# Designing an antibody Fv against an ArsR-type domain

The target is an ArsR-type helix-turn-helix domain protein from Actinomycetes. Its binding site spans helices and loops, mixing charged and uncharged side chains.

Target sequence: MQFQSPEEYKVEVFRALGDPIRLDIMSRMIHSEEVACTDLERILPVSKSTISYHIKVLSGAGLVHVRKEGRNYFYRARRDIIDEHLPGLQDLIDAPR

Starting Fv: VH: EVQLQQSGPVLVKPGASVKISCKASGYTFTDYYVHWVRQSNGKSLEWIGRISPASGRTSYKHNFKDKASLTVDKSSSTAYMELHSLTSEDSAVYYCARYNLYYWGQGTTLTVSS VL: QAVVTQESALTTSPGETVTLTCRSSTGAVTDRNYANWVQEKPDHLFTGLIAGTFSRAPGVPARFSGSLIGDKAALTITGAQTEDEAIYFCALYYNRLRVFGGGTKLTVL

Here is the predicted structure of the unmutated complex.
């Protein structure tokens, strides 16, 4: 993640989280610790390519780590970045439903 | 290869406190929650709580909130559970586990006896 | 104060398909309960099989699969092996808490 200021990073985070699917993905990553792409395909009412787009947006804002194992993709929240730079955000995403 | 090495068995008297350690290796310690679970008399498992090594944030099952205190030491990749005001009902095997309970430590037997 | 309920015991034979279930006292089990399945073998050897309802842990044989069937989470063993004789626990997630079921003793004869 390479942002010049805390304000610039916050703007990118809000833009990335300004979508109900991306909020849902983040919540699942907080609860499940890591989420397989194939699990999101089962659960979410969107295509594989749409999931890839949303992950790219989240990853671009430094919120998601992507791990590739063979042909399979796994996603997890960047807790290290969130805890250090965005205190309180994880509590908001991890809040009870 | 992921390993969770727990401290050895403990025998204490009622009213004591103990601290159980769980040293992690083979993965990035701060990437995953550490969960704590106990099994009494080889019966059902009870989830005690979890800790995020990245933030220190904890969640506890209600009946363990005053019984257990979870901490981590990032520099040694070690998670700790301190158990307070022990009674014979706390005698059990205590486990640490990580990555959504995929990997488990070998267990620490706690015996509370007068 | 959720209660998670599993069959106490099931018997199967090598090569057969067996399904273990995991029921919640609070209602239907959904993907938001992030079901876990854990195997206990002798000498307190615990191995995680499934997390997030569907995801198999690394190194777990493909014969193990996780799903939702009706109102329950399920662990299916397709082509059971004699080494699958074990106790299987499920756990369900509720608002930052996990609750284990009582475990199912699977016998493979």
């Amino acid at each position: 993640m390479q942002f010049q200021s805390p304000e610039e990073y916050k703007v990118e985070v809000f833009r990335a989280l300004g979508d109900p699917i991306r909020l849902d993905i983040m919540s699942r990553m907080i609860h499940s610790e890591e989420v397989a792409c194939t699990d999101l395909e089962r659960i979410l009412p969107v295509s594989k390519s749409t999931i890839s787009y949303h992950i790219k947006v989240l990853s671009g804002a430094g919120l998601v780590h992507v791990r590739k194992e063979g042909r399979n993709y796994f996603y997890r929240a960047r807790r290290d970045i969130i805890d250090e730079h965005l205190p309180g955000l994880q509590d908001l995403i991890d809040a009870p439903r | 290869e992921v390993q969770l090495q727990q401290s050895g068995p403990v025998l204490v008297k009622p009213g004591a406190s103990v601290k159980i350690s769980c040293k992690a290796s083979g993965y990035t310690f701060t990437d995953y929650y550490v969960h704590w679970v106990r099994q009494s008399n080889g019966k059902s498992l009870e989830w005690i709580g979890r800790i995020s090594p990245a933030s220190g944030r904890t969640s506890y099952k209600h009946n363990f909130k005053d019984k257990a205190s979870l901490t981590v030491d990032k520099s040694s990749s070690t998670a700790y559970m301190e158990l307070h005001s022990l009674t014979s009902e706390d005698s059990a095997v205590y486990y640490c586990a990580r990555y959504n309970l995929y990997y488990w430590g070998q267990g620490t037997t706690l015996t509370v006896s007068s | 104060q959720a209660v998670v309920t599993q069959e106490s015991a099931l018997t199967t034979s090598p090569g057969e398909t067996v399904t273990l279930t995991c029921r919640s006292s609070t209602g239907a089990v959904t993907d938001r309960n992030y079901a876990n399945w854990v195997q206990e073998k002798p000498d307190h050897l615990f191995t995680g099989l499934i997390a997030g309802t569907f995801s198999r842990a690394p190194g777990v044989p493909a014969r193990f699969s996780g799903s939702l069937i009706g109102d329950k989470a399920a662990l299916t063993i397709t082509g059971a092996q004699t080494e699958d004789e074990a106790i299987y626990f499920c756990a369900l997630y509720y608002n930052r808490l996990r609750v284990f079921g009582g475990g199912t003793k699977l016998t493979v004869l």

All structures and outcomes here are model predictions, not experimental results. H: and L: mark the binder's heavy and light chains, each numbered sequentially; unprefixed residues belong to the target. Each variant is built on and compared with the template, the best design so far.

## 1. H:Tyr33Phe/L:Tyr34Leu

H:Tyr33 grazes Arg79 and Gln90, while L:Tyr34 rests against Arg28 and His31. Are these mutations tolerated without loss of predicted affinity?

No, predicted affinity falls sharply. The model cannot place the variant reliably, and either mutation could be responsible.

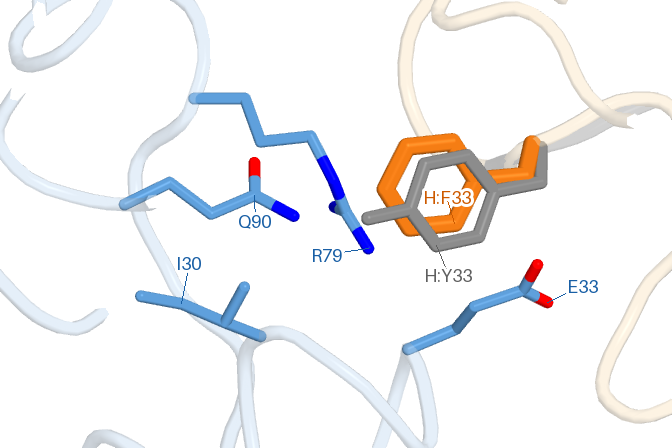
H:Tyr33Phe near Arg79 and Gln90, with the old side chain gray, the new one orange and target residues blue. Throughout, dashed lines are the polar contacts of just the one model drawn; the description keeps to bonds found in a majority of the models.

## 2. L:Phe54Tyr/L:Arg96Ser

L:Phe54 lies against Arg42 and Ile43; L:Arg96 brushes Asp91 and Asp94 through Pro96. Which tag fits the prediction: better, worse or tie?

Tie, so the template stays. L:Tyr54 keeps the same partners, and L:Ser96 just reaches Asp94. Keeping the ring and trimming a marginal contact probably changes little.

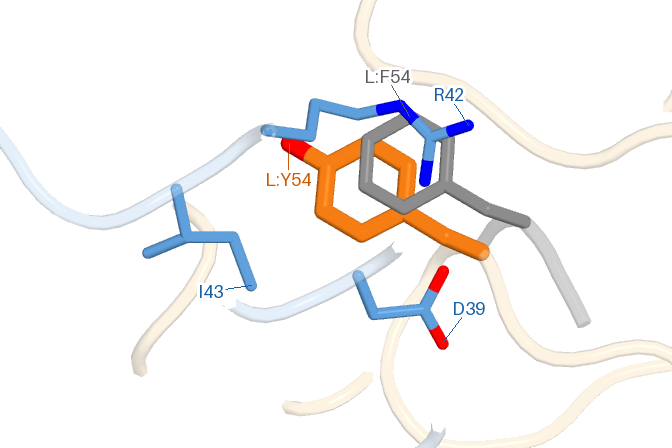
L:Phe54Tyr beside Asp39, Arg42 and Ile43.

## 3. H:Ala54Gly/L:Tyr34Leu

H:Ala54 skims Asp80 and Asp83, and L:Tyr34 leans on Arg28 and His31. How would you describe the impact on predicted binding?

Strongly negative, with no dependable complex emerging. L:Tyr34Leu has now accompanied two large losses, which casts suspicion on it without isolating it.

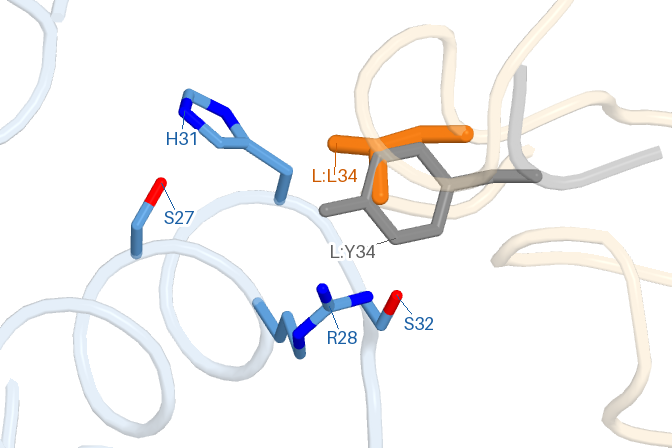
L:Tyr34Leu beside Ser27, Arg28, His31 and Ser32.

## 4. H:Asp31Ser/H:Ser52Asn

H:Asp31 forms a salt bridge with Arg76, and H:Ser52 grazes Asp83. Is this variant predicted to bind worse than the template?

No, it is predicted to bind better and becomes the template. H:Ser31 meets Arg79 and hydrogen-bonds to Asp83 and, through a backbone contact, Gln90. H:Asn52, H:Tyr33 and H:Ser55 all gain hydrogen bonds to Asp91. Neutral donors plausibly suit this acidic stretch, outweighing the lost salt bridge, though the mutations share the credit.

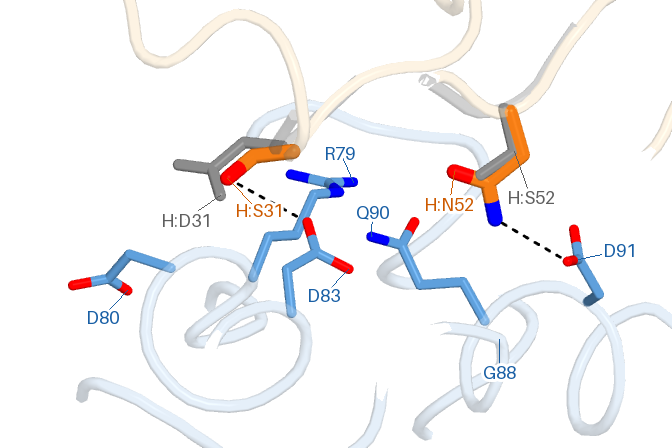
H:Asp31Ser/H:Ser52Asn near Arg79, Asp83, Gln90 and Asp91, with the old binder laid onto the new pose.

## 5. H:Ala54Tyr

H:Ala54 now lightly contacts Asp83 and Pro87. Does predicted binding get worse or better with tyrosine here?

Much worse, most likely, and the model finds no convincing arrangement. The lone mutation suggests too little room for a ring.

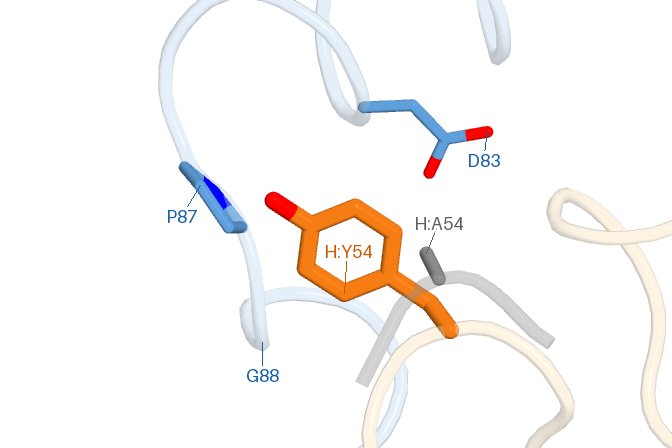
H:Ala54Tyr beside Asp83, Pro87 and Gly88.

## 6. H:Ala54His/L:Tyr34Asp

H:Ala54 skims Asp83 and Pro87, while L:Tyr34 sits against Arg28 and His31. Do these mutations compromise predicted binding?

Yes, predicted binding is severely compromised, and the placement is unreliable. Histidine may crowd the site, while aspartate gives up an aromatic surface; either could suffice.

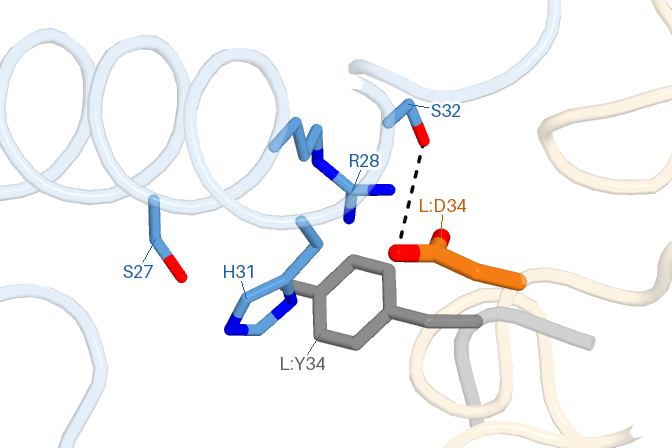
L:Tyr34Asp beside Ser27, Arg28, His31 and Ser32.

## 7. L:Asp31Trp

L:Asp31 makes a salt bridge with Arg28 and touches Ile43. Is tryptophan tolerated without loss of predicted affinity?

No, the predicted loss is large, and no trustworthy complex forms. Tryptophan is probably too bulky, and it offers Arg28 no side-chain oxygen.

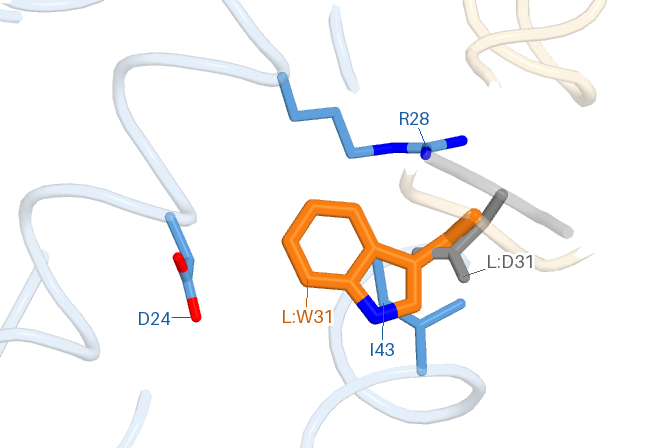
L:Asp31Trp near Asp24, Arg28 and Ile43.

## 8. H:Asn52Ala/H:Ala54Gly

H:Asn52 hydrogen-bonds to Asp91, and H:Ala54 brushes Asp83 and Pro87. Is the prediction better, worse or a tie?

Far worse. Neither new residue holds a lasting contact with the target, and gains elsewhere, at Glu33 and Ser27, do not compensate. Losing the amide while making the loop more flexible may loosen its hold.

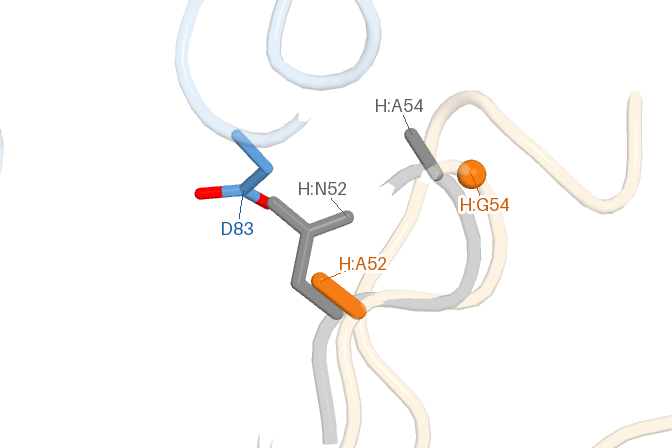
H:Asn52Ala/H:Ala54Gly near Asp83, with the old binder laid onto the new pose.

## 9. H:Tyr32Arg/H:Ser55Tyr

H:Tyr32 lies along Arg79, and H:Ser55 hydrogen-bonds to Asp91. What impact on binding would you predict?

Negative, most likely. H:Arg32 gains a salt bridge with Glu33 but sits against the similarly charged Arg79. H:Tyr55 trades Asp91 for Pro87 and Gly88, bonding to the latter's backbone. Repulsion or the lost Asp91 bond could explain the decline.

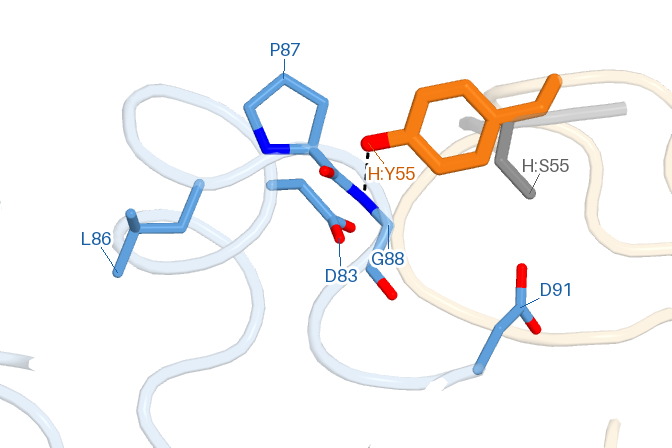
H:Ser55Tyr near Pro87, Gly88 and Asp91.

## 10. L:Tyr93Phe

L:Tyr93 contacts His31 and Asp94, hydrogen-bonding to the latter. Is this variant predicted to bind worse than the template?

Yes, the prediction is much worse, with the Fv's position left uncertain. Only a hydroxyl is removed, so its hydrogen bond probably matters greatly.

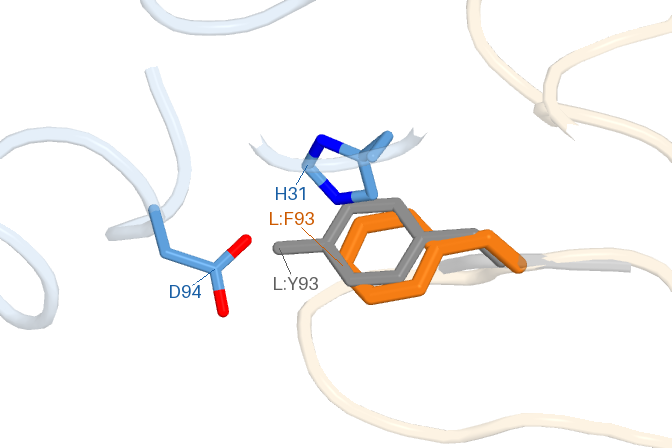
L:Tyr93Phe beside His31 and Asp94.

## 11. L:Tyr34Phe/L:Tyr93Met

L:Tyr34 rests against Arg28 and His31; L:Tyr93 touches His31 and bonds to Asp94. Does predicted binding get worse or better?

Far worse, most likely, and the model settles on no clear complex. Losing the L:Tyr93 hydroxyl could account for this alone, leaving the effect of L:Tyr34Phe unknown.

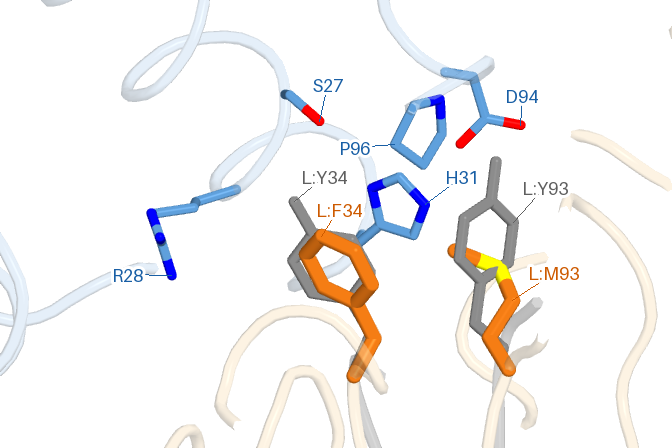
L:Tyr34Phe/L:Tyr93Met near Ser27, Arg28, His31 and Asp94.

## 12. H:Asn100Pro

H:Asn100 hydrogen-bonds to Glu33. Does proline compromise predicted binding?

It doesn't; it strengthens predicted binding and joins the template. H:Pro100 nestles against Ser32 and Glu33. H:Tyr99 switches its hydrogen bond from the Ser32 backbone to His31, L:Arg98 loses its bond to His31, and L:Tyr34 gains one to Ser27. Nonpolar contact, perhaps aided by a stiffer loop, seems to suit this spot.

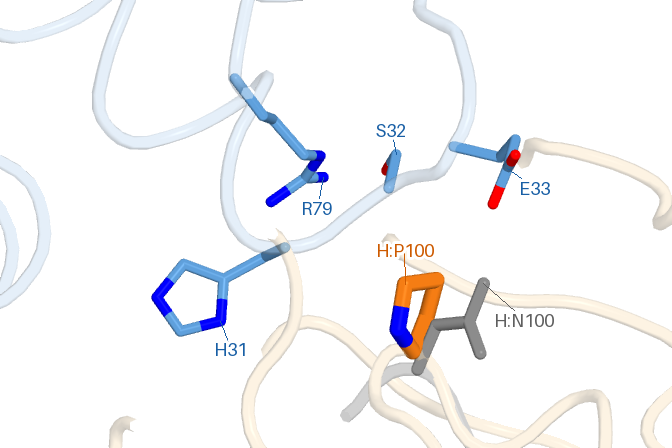
H:Asn100Pro near His31, Ser32 and Glu33.

## 13. H:Tyr99Gln/L:Asp31Thr

H:Tyr99 touches and hydrogen-bonds to His31; L:Asp31 pairs with Arg28 and contacts Ile43. Are these mutations tolerated without loss of predicted affinity?

Yes, and predicted affinity even improves, so both are carried forward. H:Gln99 bonds to the Ile30 backbone, and L:Arg98 regains His31. L:Thr31 hydrogen-bonds to Arg28 and still touches Ile43. Given the tryptophan result, this position seems to need a small polar residue, not necessarily a charge. Which mutation drives the gain is unresolved.

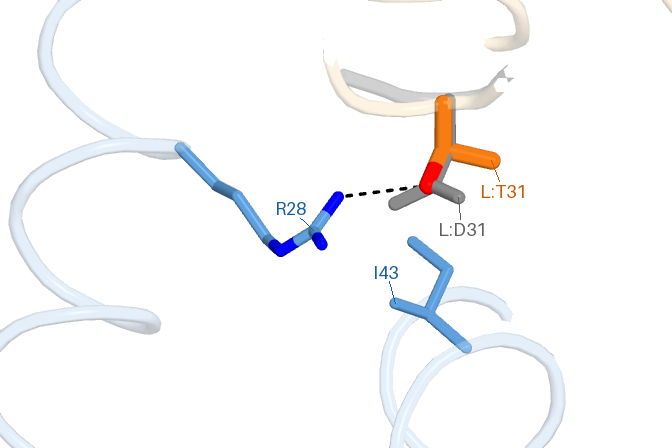
L:Asp31Thr beside Arg28 and Ile43.

## 14. H:Pro100Leu

H:Pro100 sits against Ser32. Would you tag the prediction for leucine better, worse or tie?

Tie, and proline stays. H:Leu100 spreads across His31, Ser32 and Glu33, while hydrogen bonds elsewhere are both gained and lost. Since leucine does about as well, nonpolar contact may matter more than proline's rigidity.

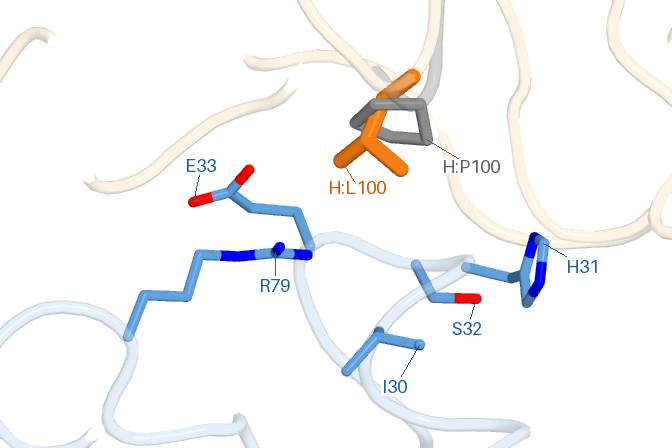
H:Pro100Leu near His31, Ser32 and Glu33.

## 15. H:Tyr32Ile/H:Tyr33Gln

H:Tyr32 leans on Arg79; H:Tyr33 touches Gln90 and hydrogen-bonds to both the side chain and backbone of Asp91. How would you describe the impact on predicted binding?

Negative, most likely. H:Ile32 retains Arg79, but H:Gln33 only grazes Asp91, and the H:Arg50 salt bridge moves from Asp94 to Asp91. The lost H:Tyr33 bonds are a plausible, though unisolated, cause.

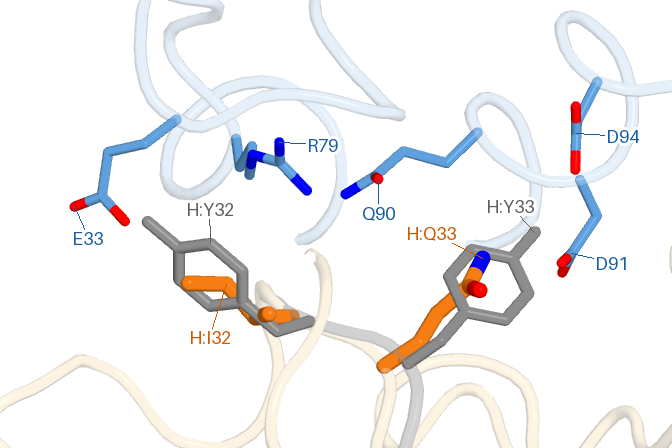
H:Tyr32Ile/H:Tyr33Gln near Arg79, Gln90, Asp91 and Asp94.

## 16. H:Asn52Ala

H:Asn52 lies against Asp91 and hydrogen-bonds to it. Is the variant with alanine alone predicted to bind worse than the template?

Yes, it is predicted to be worse. H:Ala52 scarcely reaches Asp91, and H:Arg50 again leaves Asp94 for Asp91. This isolated change supports a useful role for the amide, consistent with variants 4 and 8.

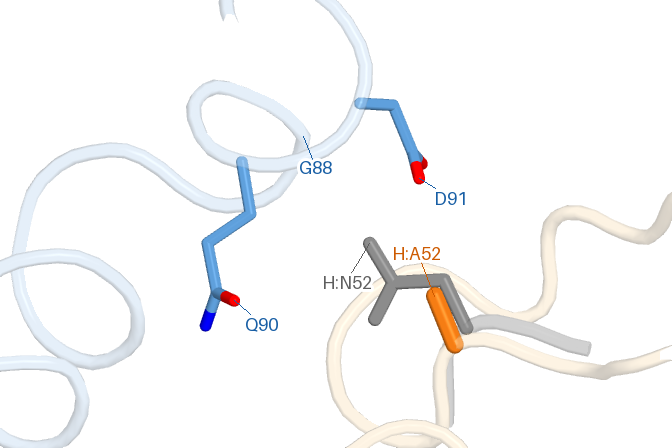
H:Asn52Ala near Gly88, Gln90 and Asp91.

## 17. H:Tyr32Phe/L:Gly52Asp

H:Tyr32 contacts Arg79, and L:Gly52 brushes His31 and Ser32. Does predicted binding get worse or better?

Much worse, most likely. H:Phe32 keeps Arg79 and adds Ser32 and Glu33, while L:Asp52 forms salt bridges with Arg28 and Arg97. However, the Fv shifts, losing bonds to the Ile30 and Asp91 backbones. A side chain replacing glycine may force that move, though the mutations cannot be separated.

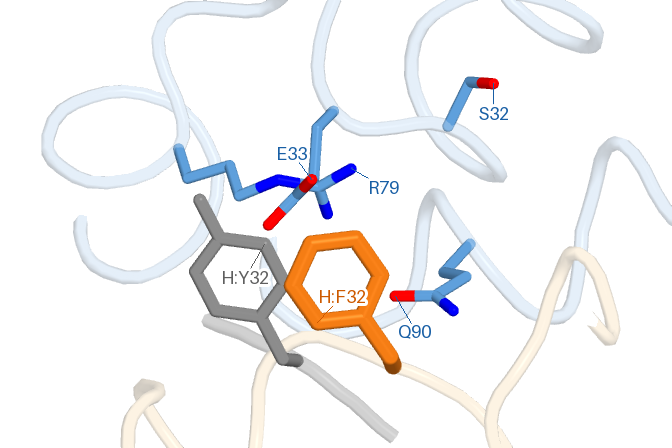
H:Tyr32Phe near Ser32, Glu33 and Arg79.

## 18. L:Ala51Ser/L:Phe54Lys

L:Ala51, a framework residue, skims His31 and Ser32; L:Phe54 covers Asp39, Arg42 and Ile43. Do these mutations compromise predicted binding?

Yes, the predicted loss is severe, and the model cannot position the variant with confidence. Lysine removes the ring that tyrosine preserved and brings positive charge near Arg42, a likely cost, though serine may contribute.

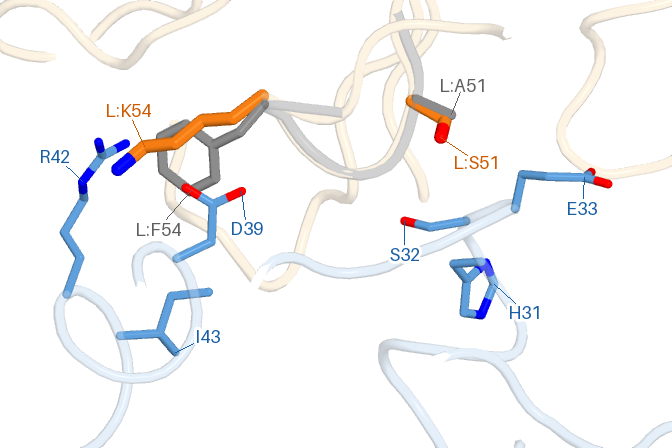
L:Ala51Ser/L:Phe54Lys near His31, Ser32, Arg42 and Ile43, with the variant laid onto the earlier design's pose.

## The final design

Variant 13 is the overall best, carrying H:Asp31Ser/H:Ser52Asn/H:Tyr99Gln/H:Asn100Pro/L:Asp31Thr. Its interface is confidently modelled, and it is predicted to bind far better than the starting Fv.

Final Fv: VH: EVQLQQSGPVLVKPGASVKISCKASGYTFTSYYVHWVRQSNGKSLEWIGRINPASGRTSYKHNFKDKASLTVDKSSSTAYMELHSLTSEDSAVYYCARQPLYYWGQGTTLTVSS VL: QAVVTQESALTTSPGETVTLTCRSSTGAVTTRNYANWVQEKPDHLFTGLIAGTFSRAPGVPARFSGSLIGDKAALTITGAQTEDEAIYFCALYYNRLRVFGGGTKLTVL

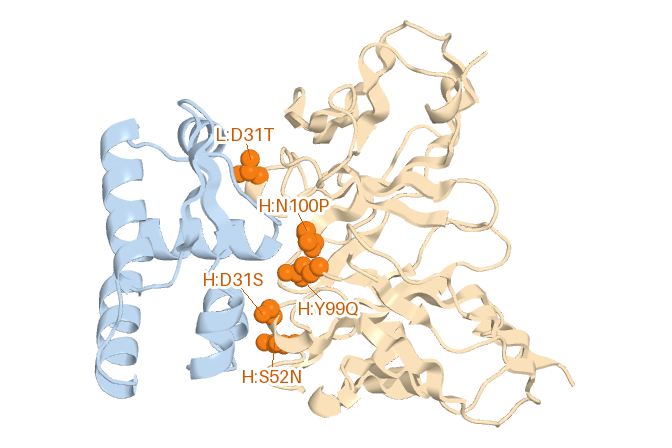
The whole final complex, with the target pale blue, the binder pale orange and side chains that differ from the start as orange spheres.

## What this target wants

The predictions favor hydrogen-bond donors around Asp91, supplied by H:Asn52, H:Tyr33 and H:Ser55, with H:Arg50 and the L:Tyr93 hydroxyl engaging Asp94. Single mutations back H:Asn52 and L:Tyr93 directly. Nearby, H:Ser31 and H:Tyr32 lie against Arg79.

Across the site, they favor nonpolar proline or leucine at H:100 against Ser32, a small polar residue at L:31 facing Arg28, and an aromatic ring at L:54 over Arg42 and Ile43. H:Gln99 reaches the Ile30 backbone. L:Tyr34, against Arg28 and His31, is best kept, although it is never changed alone.

The predictions argue against bulky rings at H:54 and L:31 and against removing the donors to Asp91 and Asp94. More tentatively, they discourage replacing L:Gly52 or adding positive charge beside Arg79 or Arg42. New salt bridges alone do not ensure better predicted binding; well-fitted neutral side chains account for all the mutations retained here.